The binder studied here, a nanobody, covers a surface built mostly of β-strands and their adjoining loops on a YabP family protein from Ruminococcus. This patch mixes hydrophobic side chains, charged residues and backbone groups available for hydrogen bonding. None of these binders has been made or assayed, so every structure and every effect on binding is a prediction.

Target sequence: MDFCSLSTTLHIVENRDVLVENCRRILELNDVLVRLRTGRLSIQIWGQGLTVTDLNAGGVRVSGEIRNVELTPVGA

Starting nanobody: QVQLVESGGGLVQVGGSLRLSCVVSGSYSSNADIGWYRQAPGKRREMVADIFEDDEPIYAGSVKGRFTISRDNAKKTSYLQMNNVKPEDTGVYYCRLFDSTGYWGQGTQVTVSS

Predicted complex (target, then binder):
Amino acid sequence: MDFCSLSTTLHIVENRDVLVENCRRILELNDVLVRLRTGRLSIQIWGQGLTVTDLNAGGVRVSGEIRNVELTPVGA
Amino acid sequence: QVQLVESGGGLVQVGGSLRLSCVVSGSYSSNADIGWYRQAPGKRREMVADIFEDDEPIYAGSVKGRFTISRDNAKKTSYLQMNNVKPEDTGVYYCRLFDSTGYWGQGTQVTVSS
Repeated sequence: MDFCSLSTTLHIVENRDVLVENCRRILELNDVLVRLRTGRLSIQIWGQGLTVTDLNAGGVRVSGEIRNVELTPVGA
Repeated sequence: QVQLVESGGGLVQVGGSLRLSCVVSGSYSSNADIGWYRQAPGKRREMVADIFEDDEPIYAGSVKGRFTISRDNAKKTSYLQMNNVKPEDTGVYYCRLFDSTGYWGQGTQVTVSS
């Protein structure tokens, strides 16, 4: 059983929060960009004043002024 | 079951240094990030630093250049070296294993005094 292969679920709350469940890695973090990796996706969250806080088991919350969320397949 | 135990917290003067440790015991996936978070009163636990295997560590902007995270897989231990500490670094510091179960330690208090 490999919980790390579960599908990525994102919840976007207005322009303020992106909740990422089953996040595997944090690849980059600064106040304008957060890059995350899941099993099959690289997720880029662009904005202003970005911070990362905890979400429940296996997840993270990205908060700030969210402007763009990009999903890129890994290994494309 | 995984357990995480933080240690090394305490009182430190502004500009000083402190080294935190997080020891992991029990079943342990080596393919998970270990992260350090801190919680000030009235705030969510905020990510401070994160390390995966031999990859370049990731830091929150507020600690970049001052804190260093490291990991010794043989000892199942992560370290957070805090240098040039500031009053805003005060809080409870937690380590987190990015496993599907989301394990946390009990936390260790860091208090920066002037």

Residues are numbered sequentially along each chain, without an antibody numbering scheme. At the outset, the binder's framework residues Tyr37, Arg44, Arg45, Met47 and Trp104 lie along the target strand from Val52 to Asp54. The binder's CDR1 and CDR2 loops face target Arg25 to Leu29, while CDR3 reaches target Cys23, Ile26 and the stretch from Asn56 to Val60.

## Design 1: Ile58Tyr

Binder Ile58, in CDR2, rests against target Ile26, Leu27, Glu28 and Leu29. With tyrosine in its place, the modelled interface deteriorates, and the starting design is kept. The variant has no reliable binding pose, perhaps because a large, rigid ring fits poorly against this strand.

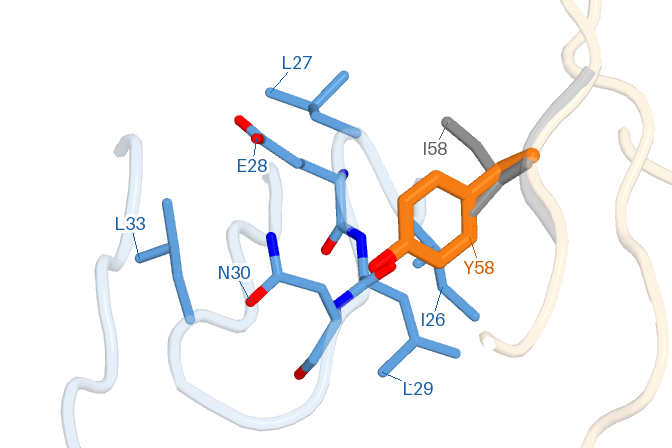
Ile58Tyr overlaid on the earlier pose beside target Ile26 to Leu29, with the old side chain in gray, the new one in orange and target residues in blue. In every panel, a dashed line is a polar contact in that particular model; the text counts only contacts that most of the models share.

## Design 2: Thr101Val

Thr101, in the binder's CDR3, only grazes target Ala57. Changing it to the similarly shaped valine leaves the modelled interface about the same, so the substitution is not retained. Valine makes no lasting contact. Binder Phe98 picks up target Gly58, while a few contacts fade, including the salt bridge from binder Arg45 to target Asp54.

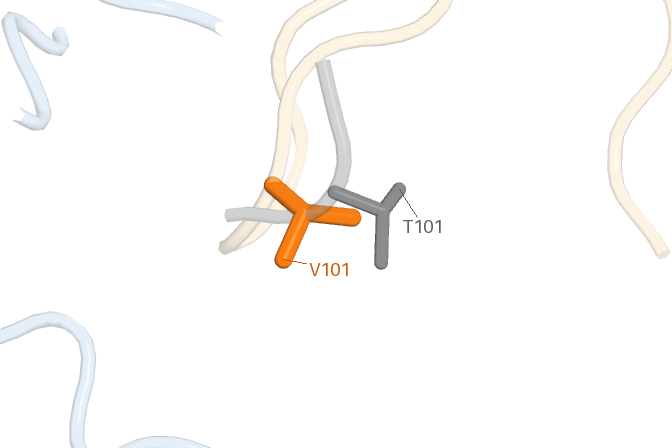
Thr101Val, with the old binder overlaid on the new pose and no target residue near enough to draw.

## Design 3: Ser100Ile

Next door, binder Ser100 brushes target Ala57 and Gly58. The modelled interface holds steady with isoleucine here, and the starting design stays. Isoleucine comes near target Leu6, Asn22, Arg24 and Gly58, but probably too loosely to profit from its extra hydrophobic surface.

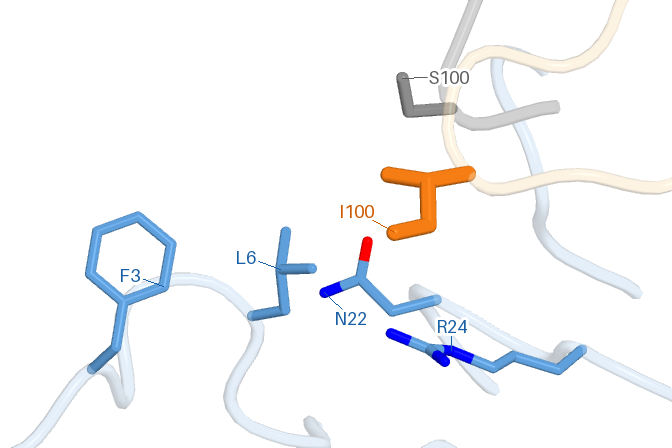
Ser100Ile with target Phe3, Leu6, Asn22 and Arg24.

## Design 4: Phe52Ile, Tyr59Thr and Thr101Ser

In the binder's CDR2, Phe52 packs against target Arg25 and Tyr59 skims Leu29, while Thr101 in CDR3 lightly touches Ala57. When all three are replaced by smaller residues, the modelled interface deteriorates, and the set is dropped. No convincing pose emerges. Losing the ring against Arg25 is a plausible cause, but the three effects cannot be separated.

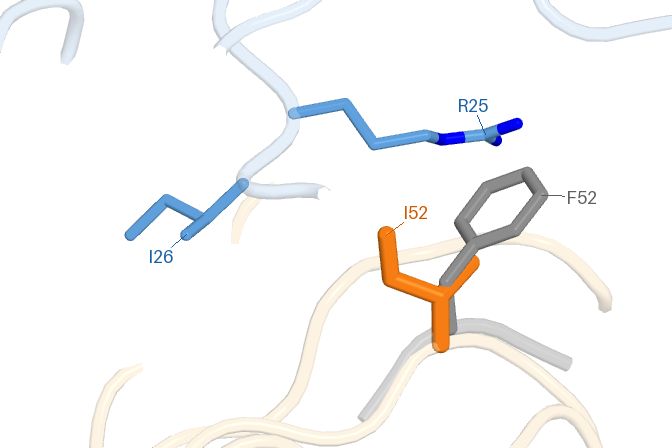
Phe52Ile with target Arg25 and Ile26.

## Design 5: Phe52His

Here the binder's Phe52 ring, lying against target Arg25, becomes a smaller, polar one. The modelled interface improves, making this the best design so far. His52 still packs against Arg25, while binder Asp33 stops doing so. No new contact accounts for the gain, though a compact ring able to form hydrogen bonds may suit this polar spot.

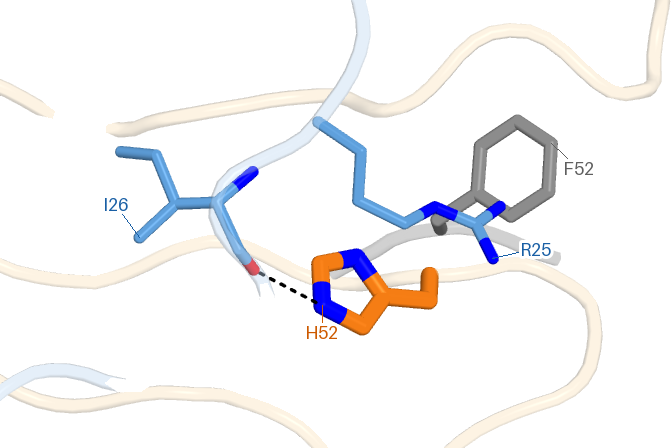
Phe52His with target Arg25 and Ile26.

## Design 6: Phe98Gln

In the His52 design, Phe98 of CDR3 leans on target Val60. Glutamine leaves the modelled interface essentially unchanged and is not carried forward. It hydrogen bonds to the backbone of target Cys23, and binder Arg96 gains a bond to the backbone of target Leu55. These polar contacts may roughly repay the lost hydrophobic packing.

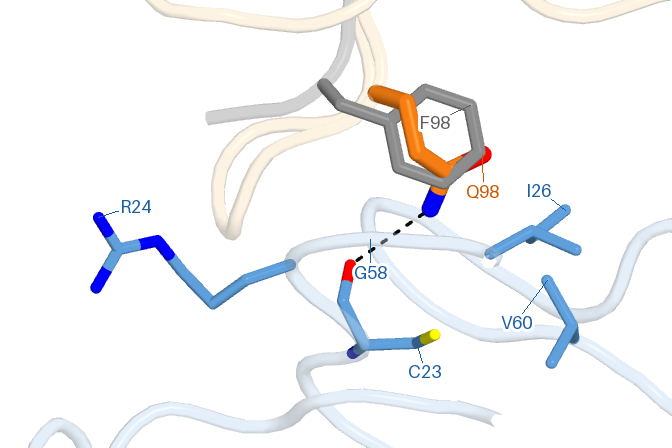
Phe98Gln with target Cys23, Arg24, Ile26, Gly58 and Val60.

## Design 7: Ile58Val, Ser100Pro and Thr101Asn

Binder Ile58 sits against target Ile26, Leu27 and Leu29. In CDR3, Ser100 barely reaches target Asn22, and Thr101 grazes Ala57 and Gly58. With the three substitutions together, the modelled interface improves greatly, and all join His52 in the best design so far.

Pro100 packs against Met1, Asp2, Phe3 and Leu6 at the target's N-terminus, Val58 meets Ile26 and Glu28, and Asn101 stays peripheral. Binder His52, Arg96 and Phe98 gain contacts with target Leu27, Ala57 and Arg24 respectively, although the Asp55 salt bridge to target Arg25 and the Phe98 contact with Val60 are lost. Proline may stiffen the loop while supplying a nonpolar surface, but the gain belongs to the trio as a whole.

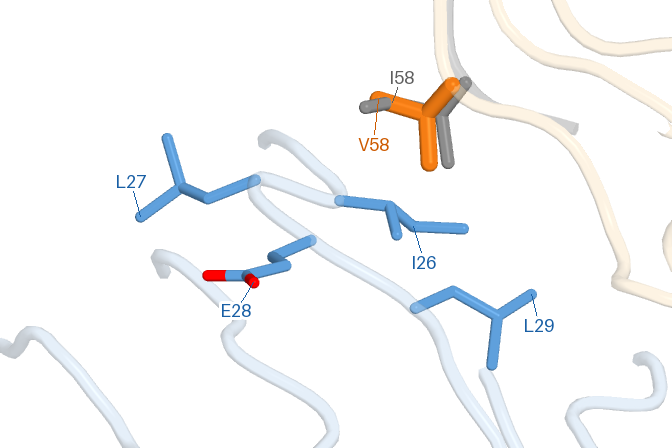
Ile58Val with target Ile26, Leu27, Glu28 and Leu29.

## Design 8: His52Tyr

Binder His52 now packs against target Arg25 and Leu27 and hydrogen bonds to the Ile26 backbone. Tyrosine makes the modelled interface deteriorate sharply, so histidine stays. The new ring keeps the Arg25 and Ile26 contacts but loses Leu27. Although the binder's own Asp54 gains a salt bridge to Arg25, its Asp33 loses one, and its Arg45 loses the bridge to target Asp54. The larger ring may shift how the whole binder sits.

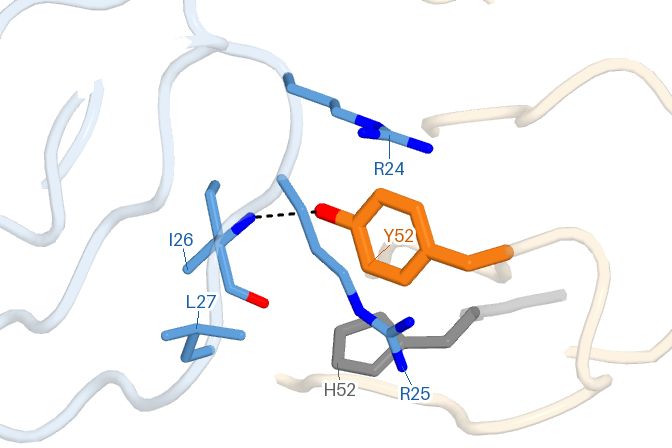
His52Tyr with target Arg24, Arg25, Ile26 and Leu27.

## Design 9: Gly102Lys

Gly102, in the binder's CDR3, makes glancing contact with target Ala57 and Gly58. On changing it to lysine, the modelled interface deteriorates markedly, and glycine is kept. Lysine only skims target Asn56 to Gly58, while binder Tyr37 and Arg45 lose contacts with target Thr53 and Asp54. Glycine's small size or backbone freedom may let the framework settle against that strand.

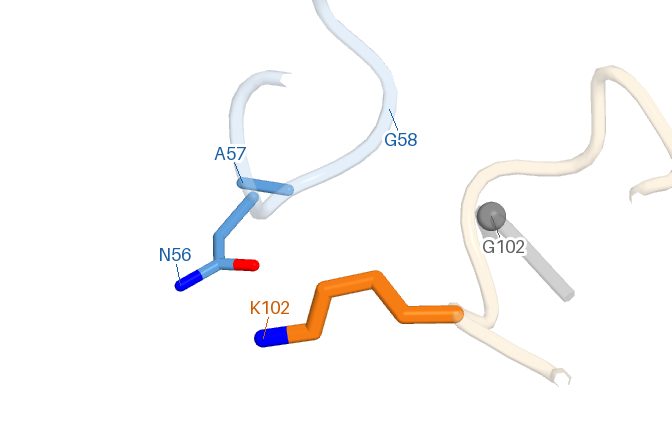
Gly102Lys with target Asn56, Ala57 and Gly58.

## Design 10: Glu53Leu, Pro100Met and Asn101Tyr

Binder Glu53, in CDR2, lightly touches target Arg25, Pro100 covers the N-terminal patch, and Asn101 grazes Ala57. With more hydrophobic residues at all three, the modelled interface deteriorates considerably, and none is adopted. Leu53 finds no stable partner, Met100 and Tyr101 both pack against target Phe3 alone, and binder His52 loses its hold on Ile26 and Leu27. New packing elsewhere, on target Leu29 and Val60, apparently fails to compensate.

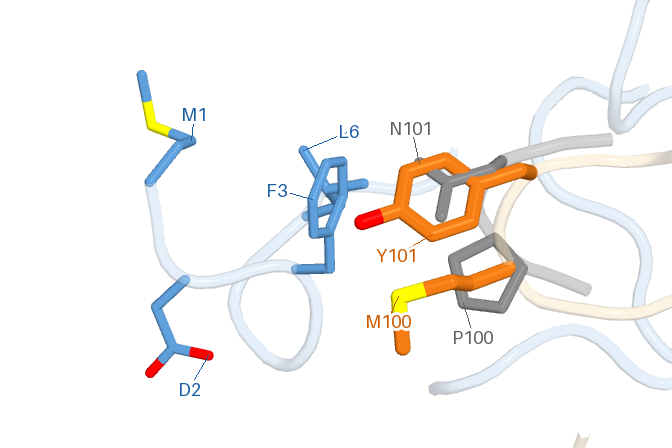
Pro100Met and Asn101Tyr with target Met1, Asp2, Phe3 and Leu6.

## Design 11: His52Glu

This design puts a negative charge in place of binder His52, which touches target Arg25, Ile26 and Leu27. The modelled interface deteriorates steeply, and histidine remains. Glu52 does form a salt bridge with Arg25, as does binder Asp55, but the Ile26 backbone bond and Leu27 packing vanish. More charge pairing around an arginine already served by binder Asp33 seems a poor trade for those contacts.

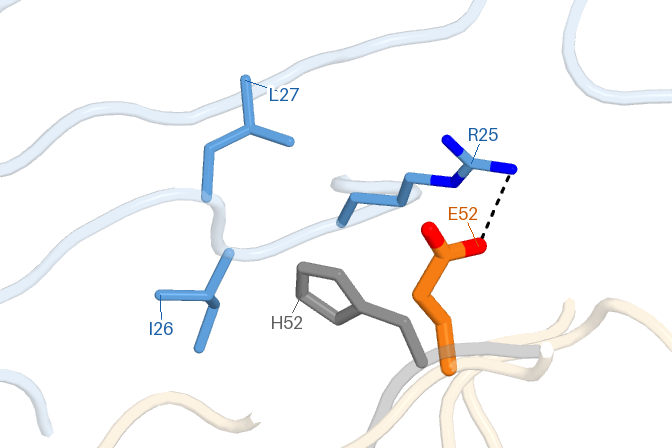
His52Glu with target Arg25, Ile26 and Leu27.

## Design 12: Glu53Lys, Pro100Leu and Gly102Pro

Binder Glu53 and Gly102 only brush target Arg25 and Ala57–Gly58 respectively, whereas Pro100 packs against the N-terminus. The combination causes the modelled interface to deteriorate badly and is discarded. Lys53 has no persistent contact, Leu100 retains only target Phe3, and Pro102 presses on Ala57 and Gly58. Binder Asp55 replaces Asp33 as the partner of Arg25, and the framework loses contacts with target Thr53 and Asp54. Charge reversal, a reshaped CDR3 or both could be responsible.

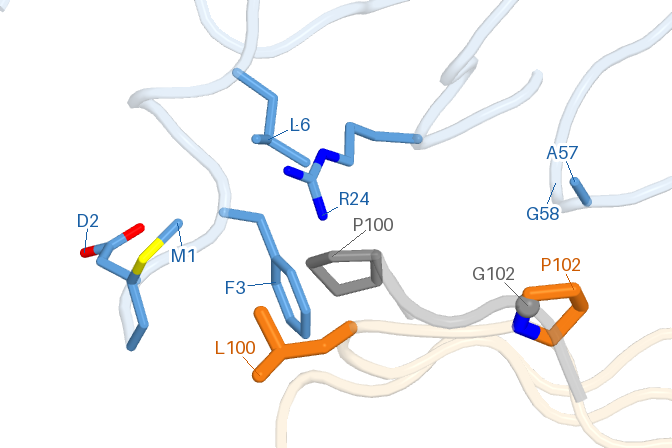
Pro100Leu and Gly102Pro with target Met1, Asp2, Phe3, Leu6, Ala57 and Gly58.

## Design 13: Phe98Tyr

Binder Phe98 lies against target Cys23, Arg24 and Ile26, and tyrosine adds a hydroxyl to its ring. The modelled interface improves, so Tyr98 enters the best design so far. It packs against Cys23 and Arg24 but no longer Ile26, so the contacts do not explain the gain. A polar tip may be more comfortable near the arginine.

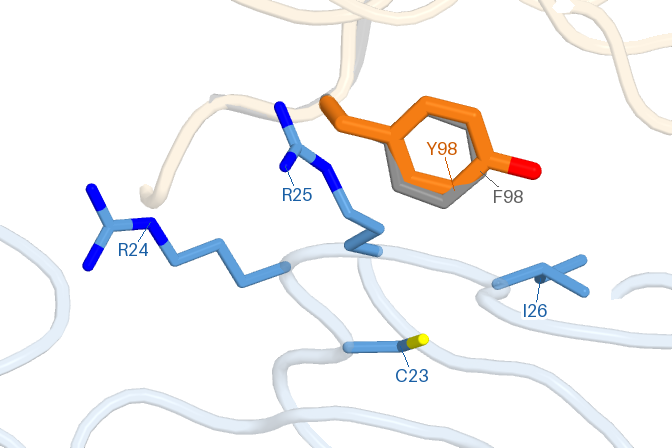
Phe98Tyr with target Cys23, Arg24, Arg25 and Ile26.

## Design 14: His52Asp, Val58Glu and Asp99Met

In the Tyr98 design, binder His52 contacts target Arg25 and the Ile26 backbone, Val58 rests on Glu28, and Asp99 in CDR3 grazes Phe3. After these substitutions the modelled interface deteriorates severely, and they are set aside. No dependable pose is found. Removing histidine and placing an acid beside target Glu28 are both suspects, though neither is isolated here.

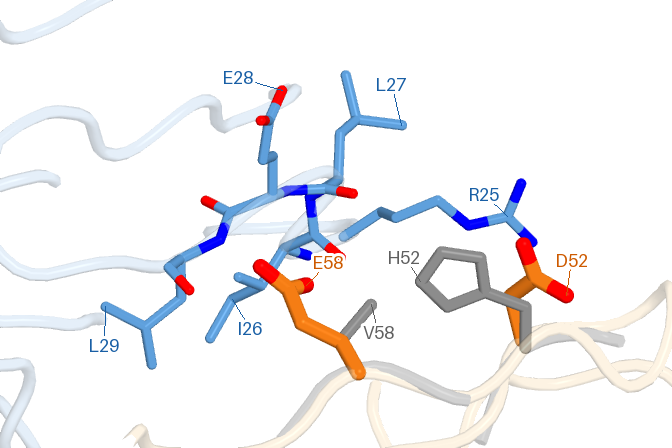
His52Asp and Val58Glu overlaid on the earlier pose, with target Arg25 to Leu29.

## Design 15: Val58Asp

Binder Val58, against target Glu28, is now changed to aspartate on its own. The modelled interface deteriorates greatly, and valine stays. Again the binder has no reliable pose. Aspartate probably repels Glu28 and offers little to the hydrophobic residues flanking it.

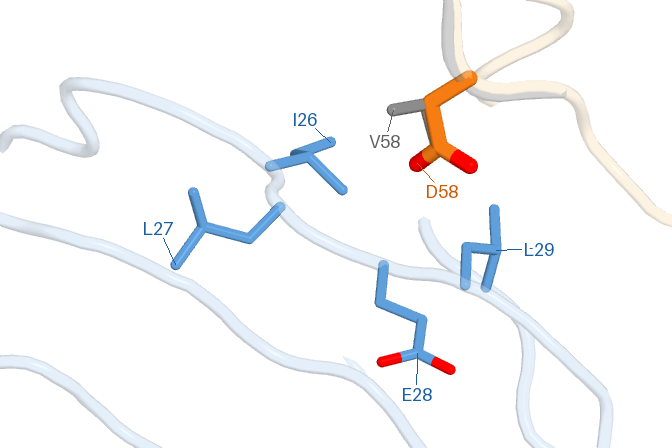
Val58Asp overlaid on the earlier pose, with target Ile26 to Leu29.

## Design 16: His52Tyr, Val58Ile and Pro100Gly

These substitutions alter the binder's His52 at target Arg25 and Ile26, Val58 at Glu28, and Pro100 at Met1 to Phe3. Together they make the modelled interface deteriorate heavily, and the Tyr98 design stands. Tyr52 and Ile58 still pack against the strand, but Gly100 barely reaches target Phe3 and Leu6. Binder Tyr98 gains Phe3, while Tyr37, Arg45 and Arg96 each lose a contact. Tyr52 was costly alone in Design 8, and a floppier CDR3 may add to that.

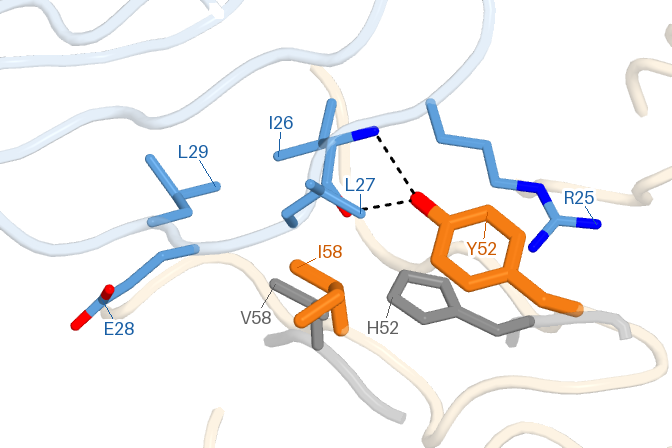
His52Tyr and Val58Ile with target Arg25 to Leu29.

## Design 17: Asp33Ile

Asp33, in the binder's CDR1, forms a salt bridge with target Arg25. With isoleucine there, the modelled interface deteriorates drastically, so aspartate is kept. No credible pose remains, likely because a hydrophobic side chain cannot satisfy the arginine's charge.

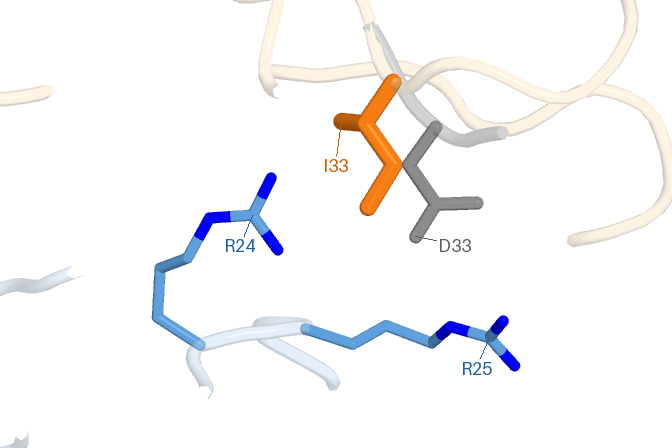
Asp33Ile with target Arg24 and Arg25.

## Design 18: Asp33Gly

Glycine removes the side chain of binder Asp33, the partner of target Arg25, altogether. The modelled interface deteriorates sharply, and Asp33 is retained. Gly33 makes no steady contact, and binder His52 loses its bond to the target Ile26 backbone, even though binder Asp55 takes up a salt bridge with Arg25. Since both bulky and minimal replacements fare poorly, the carboxylate at this particular position appears to matter.

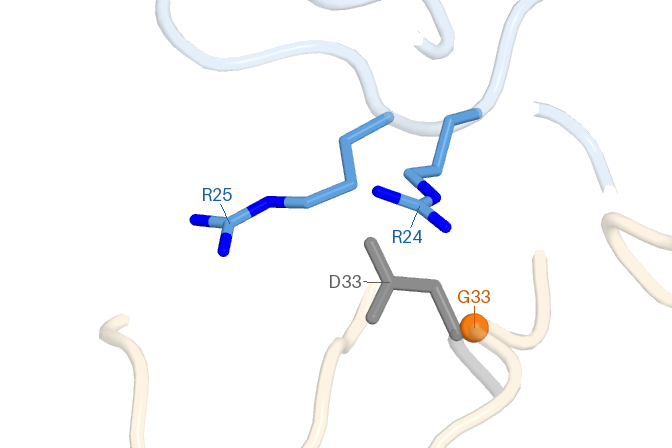
Asp33Gly with target Arg24 and Arg25.

## The resulting nanobody

The best design overall is Design 13, carrying Phe52His, Ile58Val, Phe98Tyr, Ser100Pro and Thr101Asn. Its modelled interface is confidently predicted and greatly improved over the start.

Final sequence: QVQLVESGGGLVQVGGSLRLSCVVSGSYSSNADIGWYRQAPGKRREMVADIHEDDEPVYAGSVKGRFTISRDNAKKTSYLQMNNVKPEDTGVYYCRLYDPNGYWGQGTQVTVSS

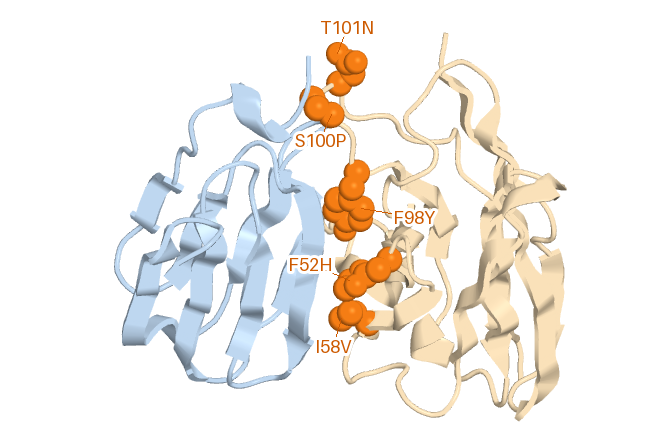
The whole final complex, with the target in pale blue, the binder in pale orange and the side chains that differ from the start as orange spheres.

## What this target wants from a binder

Around target Arg25 and Ile26, the predictions favor an aspartate at binder position 33 for the salt bridge and a histidine at 52 to pack and bond to the backbone. Position 58 suits a compact, nonpolar side chain such as valine. In CDR3, they favor tyrosine at 98 against target Cys23 and Arg24, proline at 100 against the N-terminus, and glycine at 102, although Val58, Pro100 and Asn101 were only ever introduced together.

The binder's Tyr37, Arg44, Arg45, Met47 and Trp104 hold the target strand from Val52 to Asp54, and Arg96 bonds to the backbone of target Ala57 and Gly59. These were never varied, but several poor designs loosened their contacts.

The predictions argue against removing Asp33, putting tyrosine or an acid at 52 or 58, or placing lysine at 102. They also discourage trading backbone hydrogen bonds and close packing for extra salt bridges to Arg25.